Side-chain changes in an antibody Fv modelled against ephrin-B1

The Fv covered a surface of strands and loops on the receptor-binding domain of Xenopus laevis ephrin-B1, where hydrophobic side chains lay among polar and charged ones. All effects on binding described here came from predicted structures, not from experiments.

Target sequence: KNLEPVTWNSQNPRFISGKGLVLYPEIGDRLDIICPKGDSSQPYEYYKLYMVRRDQLEACSTVIDPNVLVTCNQPGKEYRFTIKFQEFSPNYMGLEFRRNQDYYITSTSNSTLQGLENREGGVCQTRSMKIIMKV

Starting design: VH: QVQLVQSGAEVKKPGSSVKVSCKASGYTSPYAKVEWVRQAPGQGLEWMGIINPLFGTTDYNQRFKGRVTITADESTSTAYMELSSLRSEDTAVYYCARSTSIGETVENLWGQGTLVTVSS VL: DIVMTQTPLSLSVTPGQPASISCRSSQSFLTDDGTYQLHWYLQKPGQSPQLLIYEVSNRFSGVPDRFSGSGSGTDFTLKISRVEAEDVGVYYCMQAYGRPYTFGQGTKLEIK

Predicted structure:
């Protein structure tokens, strides 16, 4: 039920150039997305992650109405955000998932604090840091 | 700026039906849910039901015993609530509310309300 | 149905003074995530309801920091540290855990 956690950094080889990371969650699964803390060998990377539509993912644009999923902006801390692939959410405002539906996560940040708020391009474009969740 | 705009006030006879619309006037999250809440004159708020427009799935307050039908048209960002077999105690202001909570994002919008008066 | 009981039902407050509104549920509704889907709304005169506090203690965007929420189990509280004229209206708590979702009876806040 627990999918392999996804570490959100530019060195993660699971983000395939031109494709991103494609996952096949089942209802009931959990996925952790991790903002890793920085250390001497890997400096901290700054990101805002967005839950986007397919057209936003393809354009690498978060300008219109991006749902901020998580912000990676605390260098001394690891942050772990959990997505529960539940069909019915106990949070009445919460996200619900259905079979045969795709969901998308990306960041238009460029890994630096100065580029945290970028709404175009960023690591979505330059590093194919995209998650495609085919439920 | 996103606004929820509801259809206008209605005067109905007992036994008839009413259908109230709720249209988002700007871009809204495709993940938002729409709920309907009513308020009889001088009274509190009463939850009627909810729809997830992405999937068309609904849940209703069973006190209405199947008299309520909630639908949505995602292509026009419009939700509808239909209440059938109207009674005088159904006289109320009917509100729609659109909400989502995804990660750090929380959105909550309410329509202006639609007065439905049921009288002979 | 989960019954939400508010006290007091009416509250008259001198401007600048604190106010406190209690909301008590007929049963606990803690989710598997360790949260309560307990929300506070304000309905100003002639207006639609508006969200103030979600999930017990989180202020909604644009809500002044003089509003705070707290509680657990079956007992929840909304506090206004310094009441202002624009705070007039009816305050509702709501649980959004058990179907049907339910509101408290409302607490009318007036300035004296």
């Amino acid at each position: 039920k627990n999918l392999e956690p996804v570490t959100w950094n530019s060195q993660n080889p699971r983000f395939i150039s031109g494709k991103g990371l494609v996952l096949y969650p089942e209802i009931g699964d959990r996925l952790d997305i991790i903002c890793p803390k920085g250390d001497s060998s890997q400096p901290y990377e700054y990101y805002k992650l967005y839950m986007v539509r397919r057209d936003q993912l393809e354009a690498c644009s978060t300008v219109i109405d991006p749902n901020v999923l998580v912000t990676c902006n605390q260098p001394g801390k690891e942050y772990r955000f959990t997505i529960k692939f539940q069909e019915f959410s106990p949070n009445y405002m919460g996200l619900e998932f259905r079979r045969n539906q795709d969901y998308y996560i990306t960041s238009t940040s460029n890994s630096t604090l100065q580029g945290l708020e970028n709404r175009e391009g960023g690591v979505c474009q330059t590093r194919s840091m995209k998650i495609i969740m085919k439920v | 700026q996103v606004q929820l705009v509801q259809s206008g006030a209605e005067v109905k006879k007992p036994g008839s039906s009413v259908k109230v619309s709720c249209k988002a006037s700007g871009y809204t999250s495709p993940y938002a849910k729409v709920e309907w809440v009513r308020q009889a004159p001088g009274q509190g708020l009463e939850w009627m039901g909810i729809i997830n427009p992405l999937f068309g799935t609904t849940d209703y307050n069973q006190r209405f015993k199947g008299r309520v039908t909630i639908t949505a048209d995602e292509s026009t960002s419009t939700a509808y609530m239909e209440l059938s077999s109207l009674r005088s105690e159904d006289t109320a202001v009917y509100y729609c509310a659109r909400s989502t909570s995804i990660g750090e994002t929380v959105e909550n919008l309410w329509g202006q309300g639609t007065l439905v008066t049921v009288s002979s | 149905d989960i019954v939400m009981t508010q006290t007091p039902l009416s509250l008259s407050v001198t401007p600048g003074q604190p106010a406190s509104i209690s909301c008590r549920s007929s049963q606990s509704f803690l989710t598997d995530d360790g949260t309560y889907q307990l929300h506070w709304y304000l309905q100003k005169p002639g207006q639609s309801p508006q969200l103030l506090i979600y999930e017990v203690s989180n202020r909604f965007s644009g809500v002044p920091d003089r509003f705070s929420g707290s509680g657990s189990g079956t007992d929840f509280t909304l506090k206004i540290s310094r009441v202002e004229a624009e705070d007039v209206g009816v305050y509702y708590c709501m649980q959004a855990y058990g179907r049907p979702y339910t509101f408290g009876q409302g607490t009318k806040l007036e300035i004296k």

Numbering is sequential along each chain. Binder residues carry the prefix VH or VL, and unprefixed residues belong to the target. Initially, CDR-H3 ran along N67 to T71 and touched M93 and L95, while VL side chains surrounded Y92. Each candidate was made from the best design so far, termed the baseline.

(1) VH Y27N replaced a CDR-H1 tyrosine that hydrogen-bonded to R53 and touched I64 and D65, and VH E104F replaced a CDR-H3 glutamate bonded to V68, L69 and T71. Predicted affinity fell sharply, and the starting design remained the baseline. The Fv could not be placed reliably, so neither change could be blamed individually.

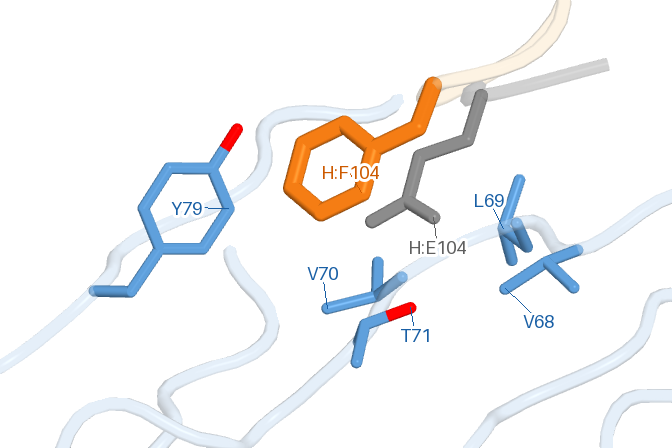
VH E104F is shown beside V68 to T71, with the old side chain gray, the new one orange and target residues blue. Throughout, dashed lines are the polar contacts of just the one model drawn; the text counts only contacts that most of the models share.

(2) VH I102Y altered a CDR-H3 contact with L95, and VL H39M a CDR-L1 contact with Y92. The modelled interface improved, and both changes were kept. The tyrosine reached N67 as well as L95, while the methionine lay against Y92, now joined by VL M94. Fuller packing at either site may have helped.

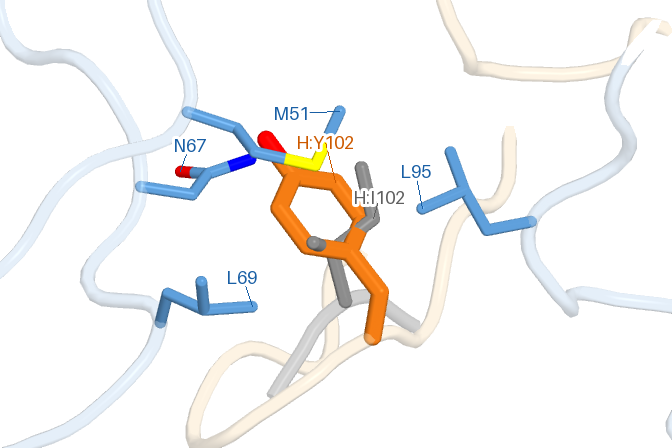
VH I102Y is shown with M51, N67, L69 and L95.

(3) VH K33Y in CDR-H1 was combined with VH S99I and VH G103Y in CDR-H3. The lysine had formed a salt bridge with E96 and bonded to the Y92 and G94 backbones, the serine had touched M93, and the glycine had grazed V68, L69 and F81. The combination was computed to be strongly unfavorable and was dropped. No dependable pose emerged, leaving lost charge pairing and crowding as conjectures.

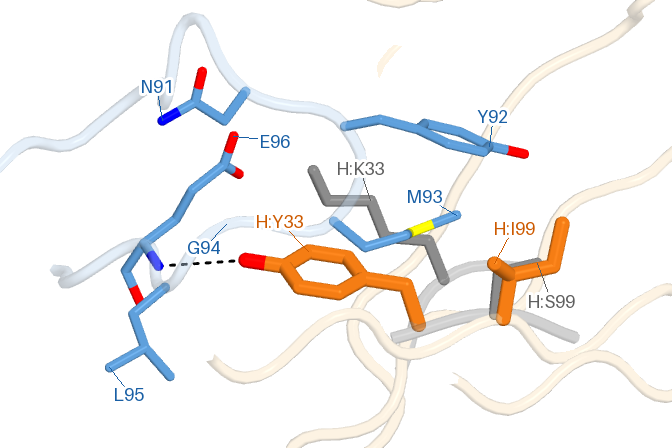
VH K33Y and VH S99I appear beside N91 to E96.

(4) VH Y31I, VH S99I and VH T105H changed, respectively, a CDR-H1 ring against M51, L95 and Y103, the serine against M93, and a CDR-H3 threonine contacting N67 and V68. The candidate was predicted to bind far more weakly and was discarded. Its placement was too uncertain to interpret. Sharing VH S99I with candidate 3 suggested, without proving, that space near M93 was limited.

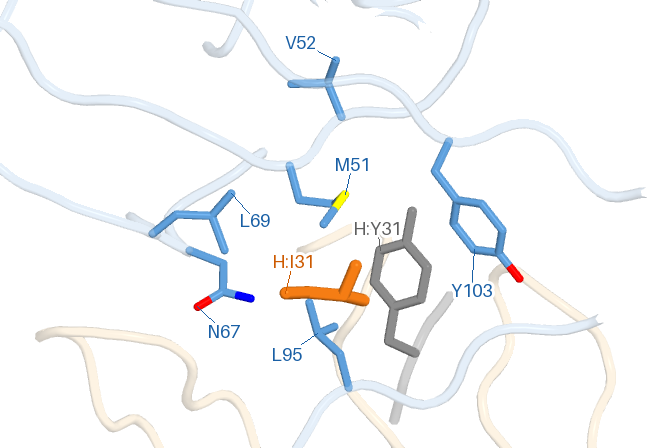
VH Y31I is drawn with M51, L95 and Y103.

(5) VH S101L, VH E104H and VH T105Y replaced CDR-H3 residues contacting M93, V68 to T71, and N67 and V68, respectively. The modelled interface deteriorated, and the baseline stood. The leucine preserved the M93 contacts, and the tyrosine added P66. The histidine reached Y79 but lacked the glutamate's bonds to the V68 backbone and T71 side chain, losses that may have outweighed the gains.

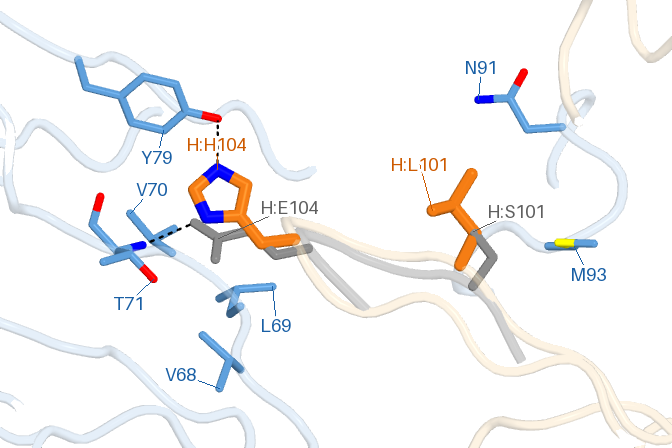
VH E104H and VH S101L appear with V68 to T71, Y79 and M93.

(6) VH Y31F removed the hydroxyl from the ring against M51, L95 and Y103, while VH Y102I restored isoleucine where tyrosine touched N67 and L95. Predicted affinity was essentially unchanged, and neither change was adopted. Phenylalanine retained all three neighbors, suggesting that the hydroxyl mattered little, and isoleucine kept only L95.

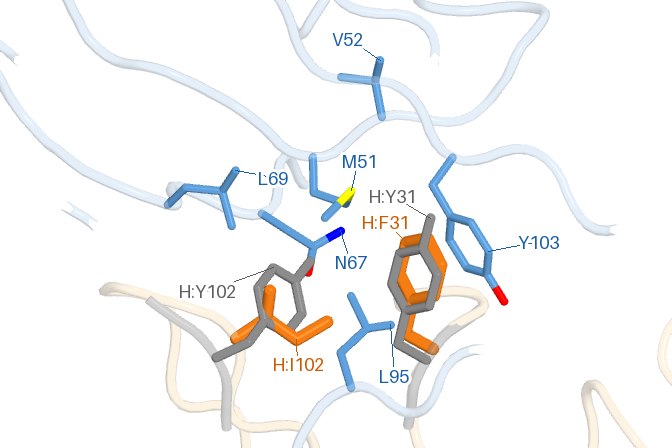
VH Y31F and VH Y102I are shown near M51, N67, L95 and Y103.

(7) VH T100L replaced a CDR-H3 threonine that only skimmed N67 and M93, and VH T105H replaced the one contacting N67 and the V68 backbone. Predicted affinity rose, making this the baseline. The histidine hydrogen-bonded to N67 and paired its backbone with that of V68, whereas the leucine made little contact. VH Y102 traded N67 for L69 and F81, so the benefit may have come from reseating the loop.

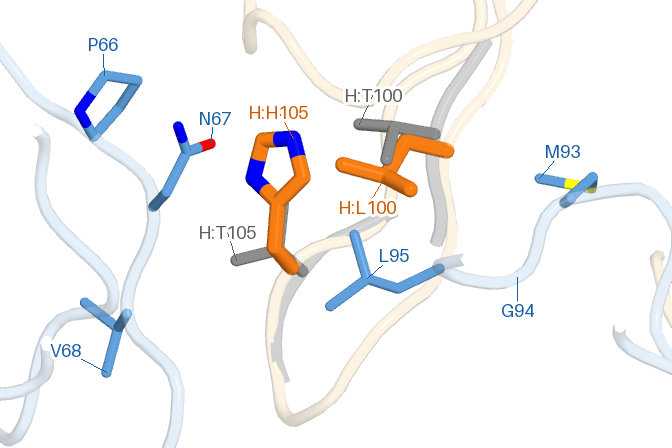
VH T105H and VH T100L are drawn with P66 to V68 and M93 to L95.

(8) VH P30R replaced a CDR-H1 proline lightly touching R53, and VH H105T reverted the histidine bonded to N67 and V68. The candidate was predicted to bind about as tightly as the baseline, which was retained. The arginine gained a backbone bond to D65 but brought positive charge near R53, effects that perhaps cancelled. Threonine maintained the bonds to N67 and V68, so these did not require histidine.

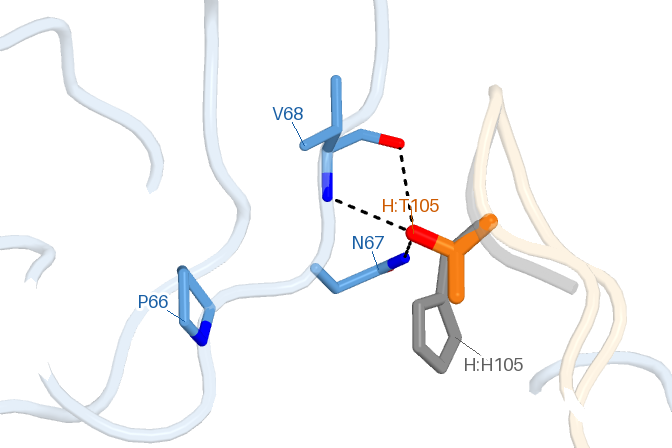
VH H105T appears beside P66, N67 and V68.

(9) VH Y31F, VH S99G and VH Y102I trimmed three side chains. The first had touched M51, L95 and Y103, the second M93, and the third M51, L69, F81 and L95. The set was computed to be favorable and was carried forward. Phenylalanine and isoleucine still covered M51 and L95, and although glycine scarcely reached M93, VH K33 now met it and VH E35 bonded to Y92. Glycine may have made room for this target loop, since the other two changes had been neutral in candidate 6, but the baseline had since changed.

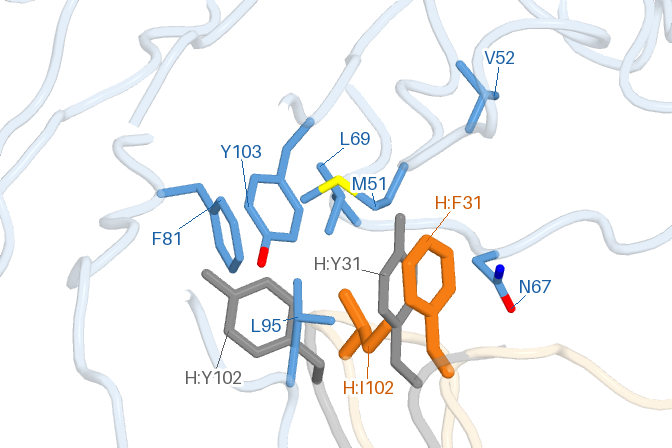
VH Y102I and VH Y31F are shown with M51, L69, F81, L95 and Y103.

(10) VH E104Y replaced the glutamate lying along V68 to T71, and VL M94F a CDR-L3 methionine against Y92. The modelled interface deteriorated greatly, and both were rejected. Phenylalanine still touched Y92. The tyrosine reached Y79 and kept the L69 backbone bond but lost those to V68 and T71, suggesting that ring packing was a poor substitute for them.

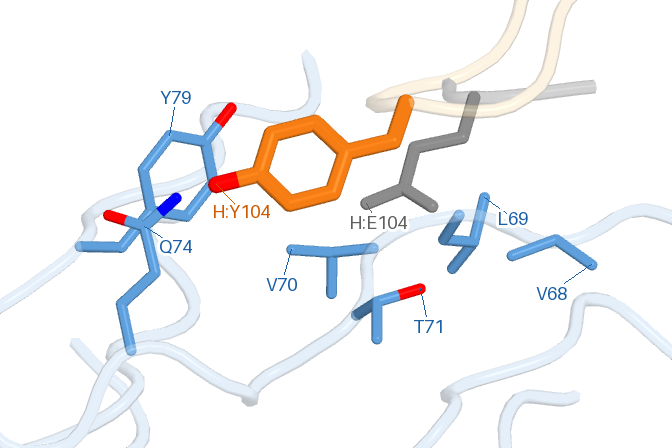
VH E104Y is drawn beside V68 to T71, Q74 and Y79.

(11) VH F55Y added a hydroxyl to a CDR-H2 ring resting on E96, R98 and Q101, and VL Y101W enlarged a CDR-L3 ring against Y92. Predicted affinity fell, leaving the baseline in place. The new tyrosine bonded to Y103 and the E96 backbone but left Q101, while tryptophan stayed against Y92. These contacts did not readily explain the decline.

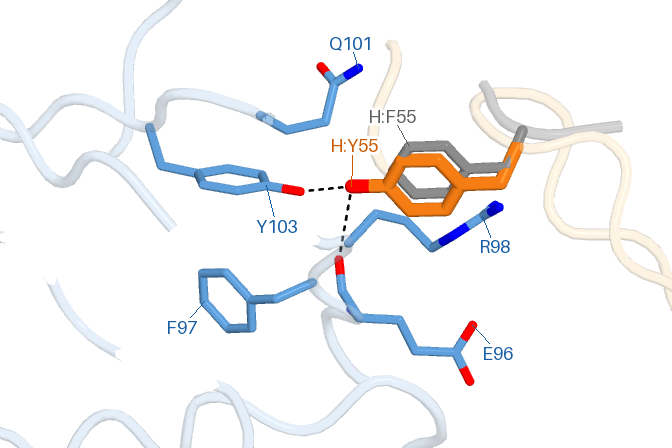
VH F55Y appears with E96, R98, Q101 and Y103.

(12) VH N52H replaced a CDR-H2 asparagine hydrogen-bonded to E96, and VH E104S shortened the glutamate that reached T71. The pair was computed to be highly unfavorable and was not kept. Histidine hardly met E96, serine made no stable target contact, and VH H105 lost its backbone bond to V68. Serine was probably too short to secure the loop, although losing the E96 bond may also have mattered.

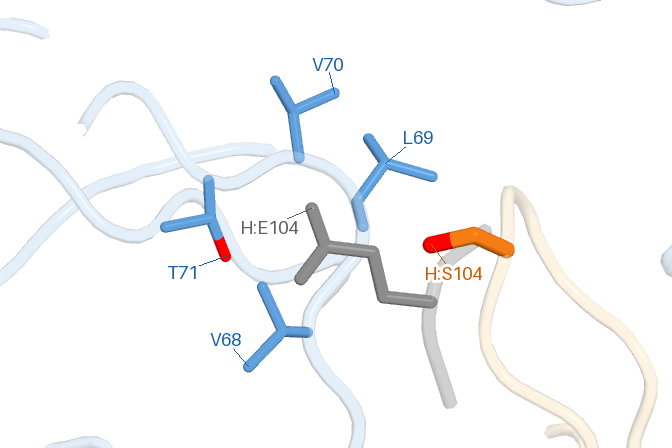
VH E104S is shown alongside V68 to T71.

(13) VH Y27L replaced the tyrosine contacting R53, I64 and D65, and VL T31F a CDR-L1 threonine that brushed P90. This candidate was predicted to bind much more weakly and was set aside. Phenylalanine rested on P90, while leucine lay against V63, I64 and P66 without the R53 bond. VH E35 also lost Y92 and VH I50 lost M93, suggesting a wider shift of the Fv.

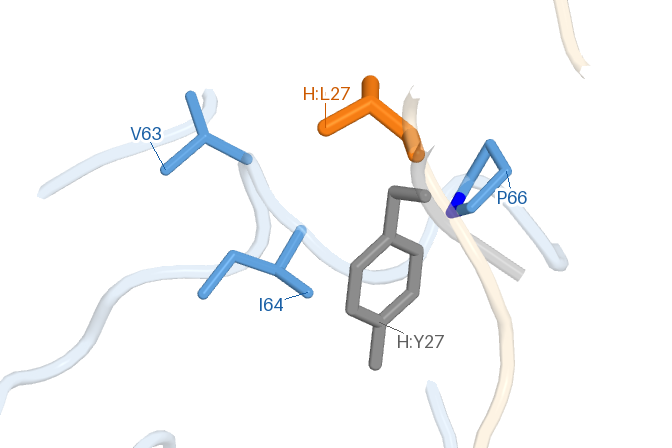
VH Y27L is drawn with V63, I64 and P66, the old binder superimposed on the new pose.

(14) VH P30I changed the proline against R53, and VH F55H the ring against E96, R98 and Q101. Predicted affinity fell, and the baseline was kept. Histidine bonded to the backbones of E87, F97 and R98, but isoleucine left R53, and VH Y27 lost its R53 bond and I64 contact. Loosening of CDR-H1 plausibly cost more than the new bonds supplied.

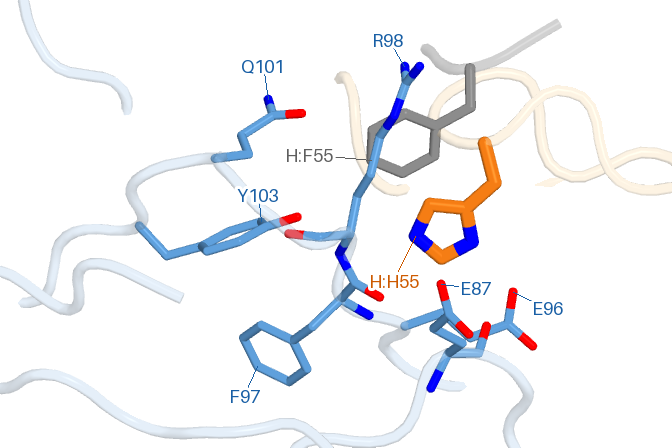
VH F55H appears with E87, E96, F97, R98 and Q101.

Candidate 9 was the best design overall and was predicted to bind far more tightly than the start, with a confidently modelled interface. It carried VH Y31F, VH S99G, VH T100L, VH T105H and VL H39M, with VH I102 restored.

Final design: VH: QVQLVQSGAEVKKPGSSVKVSCKASGYTSPFAKVEWVRQAPGQGLEWMGIINPLFGTTDYNQRFKGRVTITADESTSTAYMELSSLRSEDTAVYYCARGLSIGEHVENLWGQGTLVTVSS VL: DIVMTQTPLSLSVTPGQPASISCRSSQSFLTDDGTYQLMWYLQKPGQSPQLLIYEVSNRFSGVPDRFSGSGSGTDFTLKISRVEAEDVGVYYCMQAYGRPYTFGQGTKLEIK

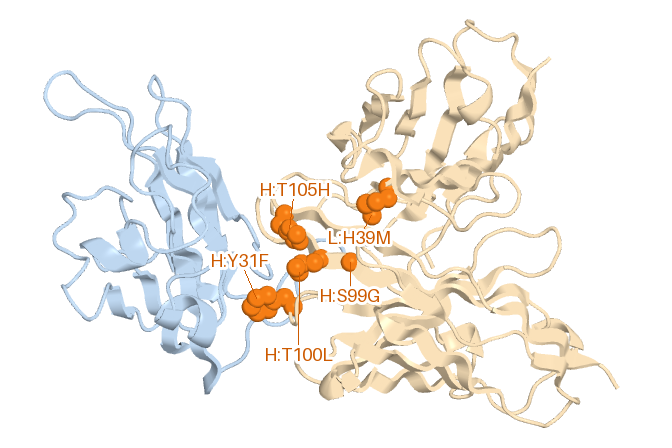
The final complex is shown with the target pale blue, the binder pale orange and side chains differing from the start as orange spheres.

Because changes were always made together, the preferences of single positions remained inferences. The predictions favored CDR-H3 backbone pairing with V68, L69 and M93, with glutamate at VH 104 bonding to T71 and histidine or threonine at VH 105 beside N67. They favored hydrophobic cover for M51 and L95, from an aromatic ring at VH 31 and isoleucine or tyrosine at VH 102. In the best model, Y92 was enclosed by VL M39, VL M94, VL A96 and VL Y101 and hydrogen-bonded by VL Y41 and VH E35, with a small residue at VH 99 near M93. VH Y27 held R53, VH K33 and VH N52 supplied polar partners for E96, and VH F55 lay against R98 and Q101. The predictions disfavored every candidate that replaced VH E104 or VH Y27, put isoleucine at VH 99, or made VH F55 more polar, even when new contacts formed.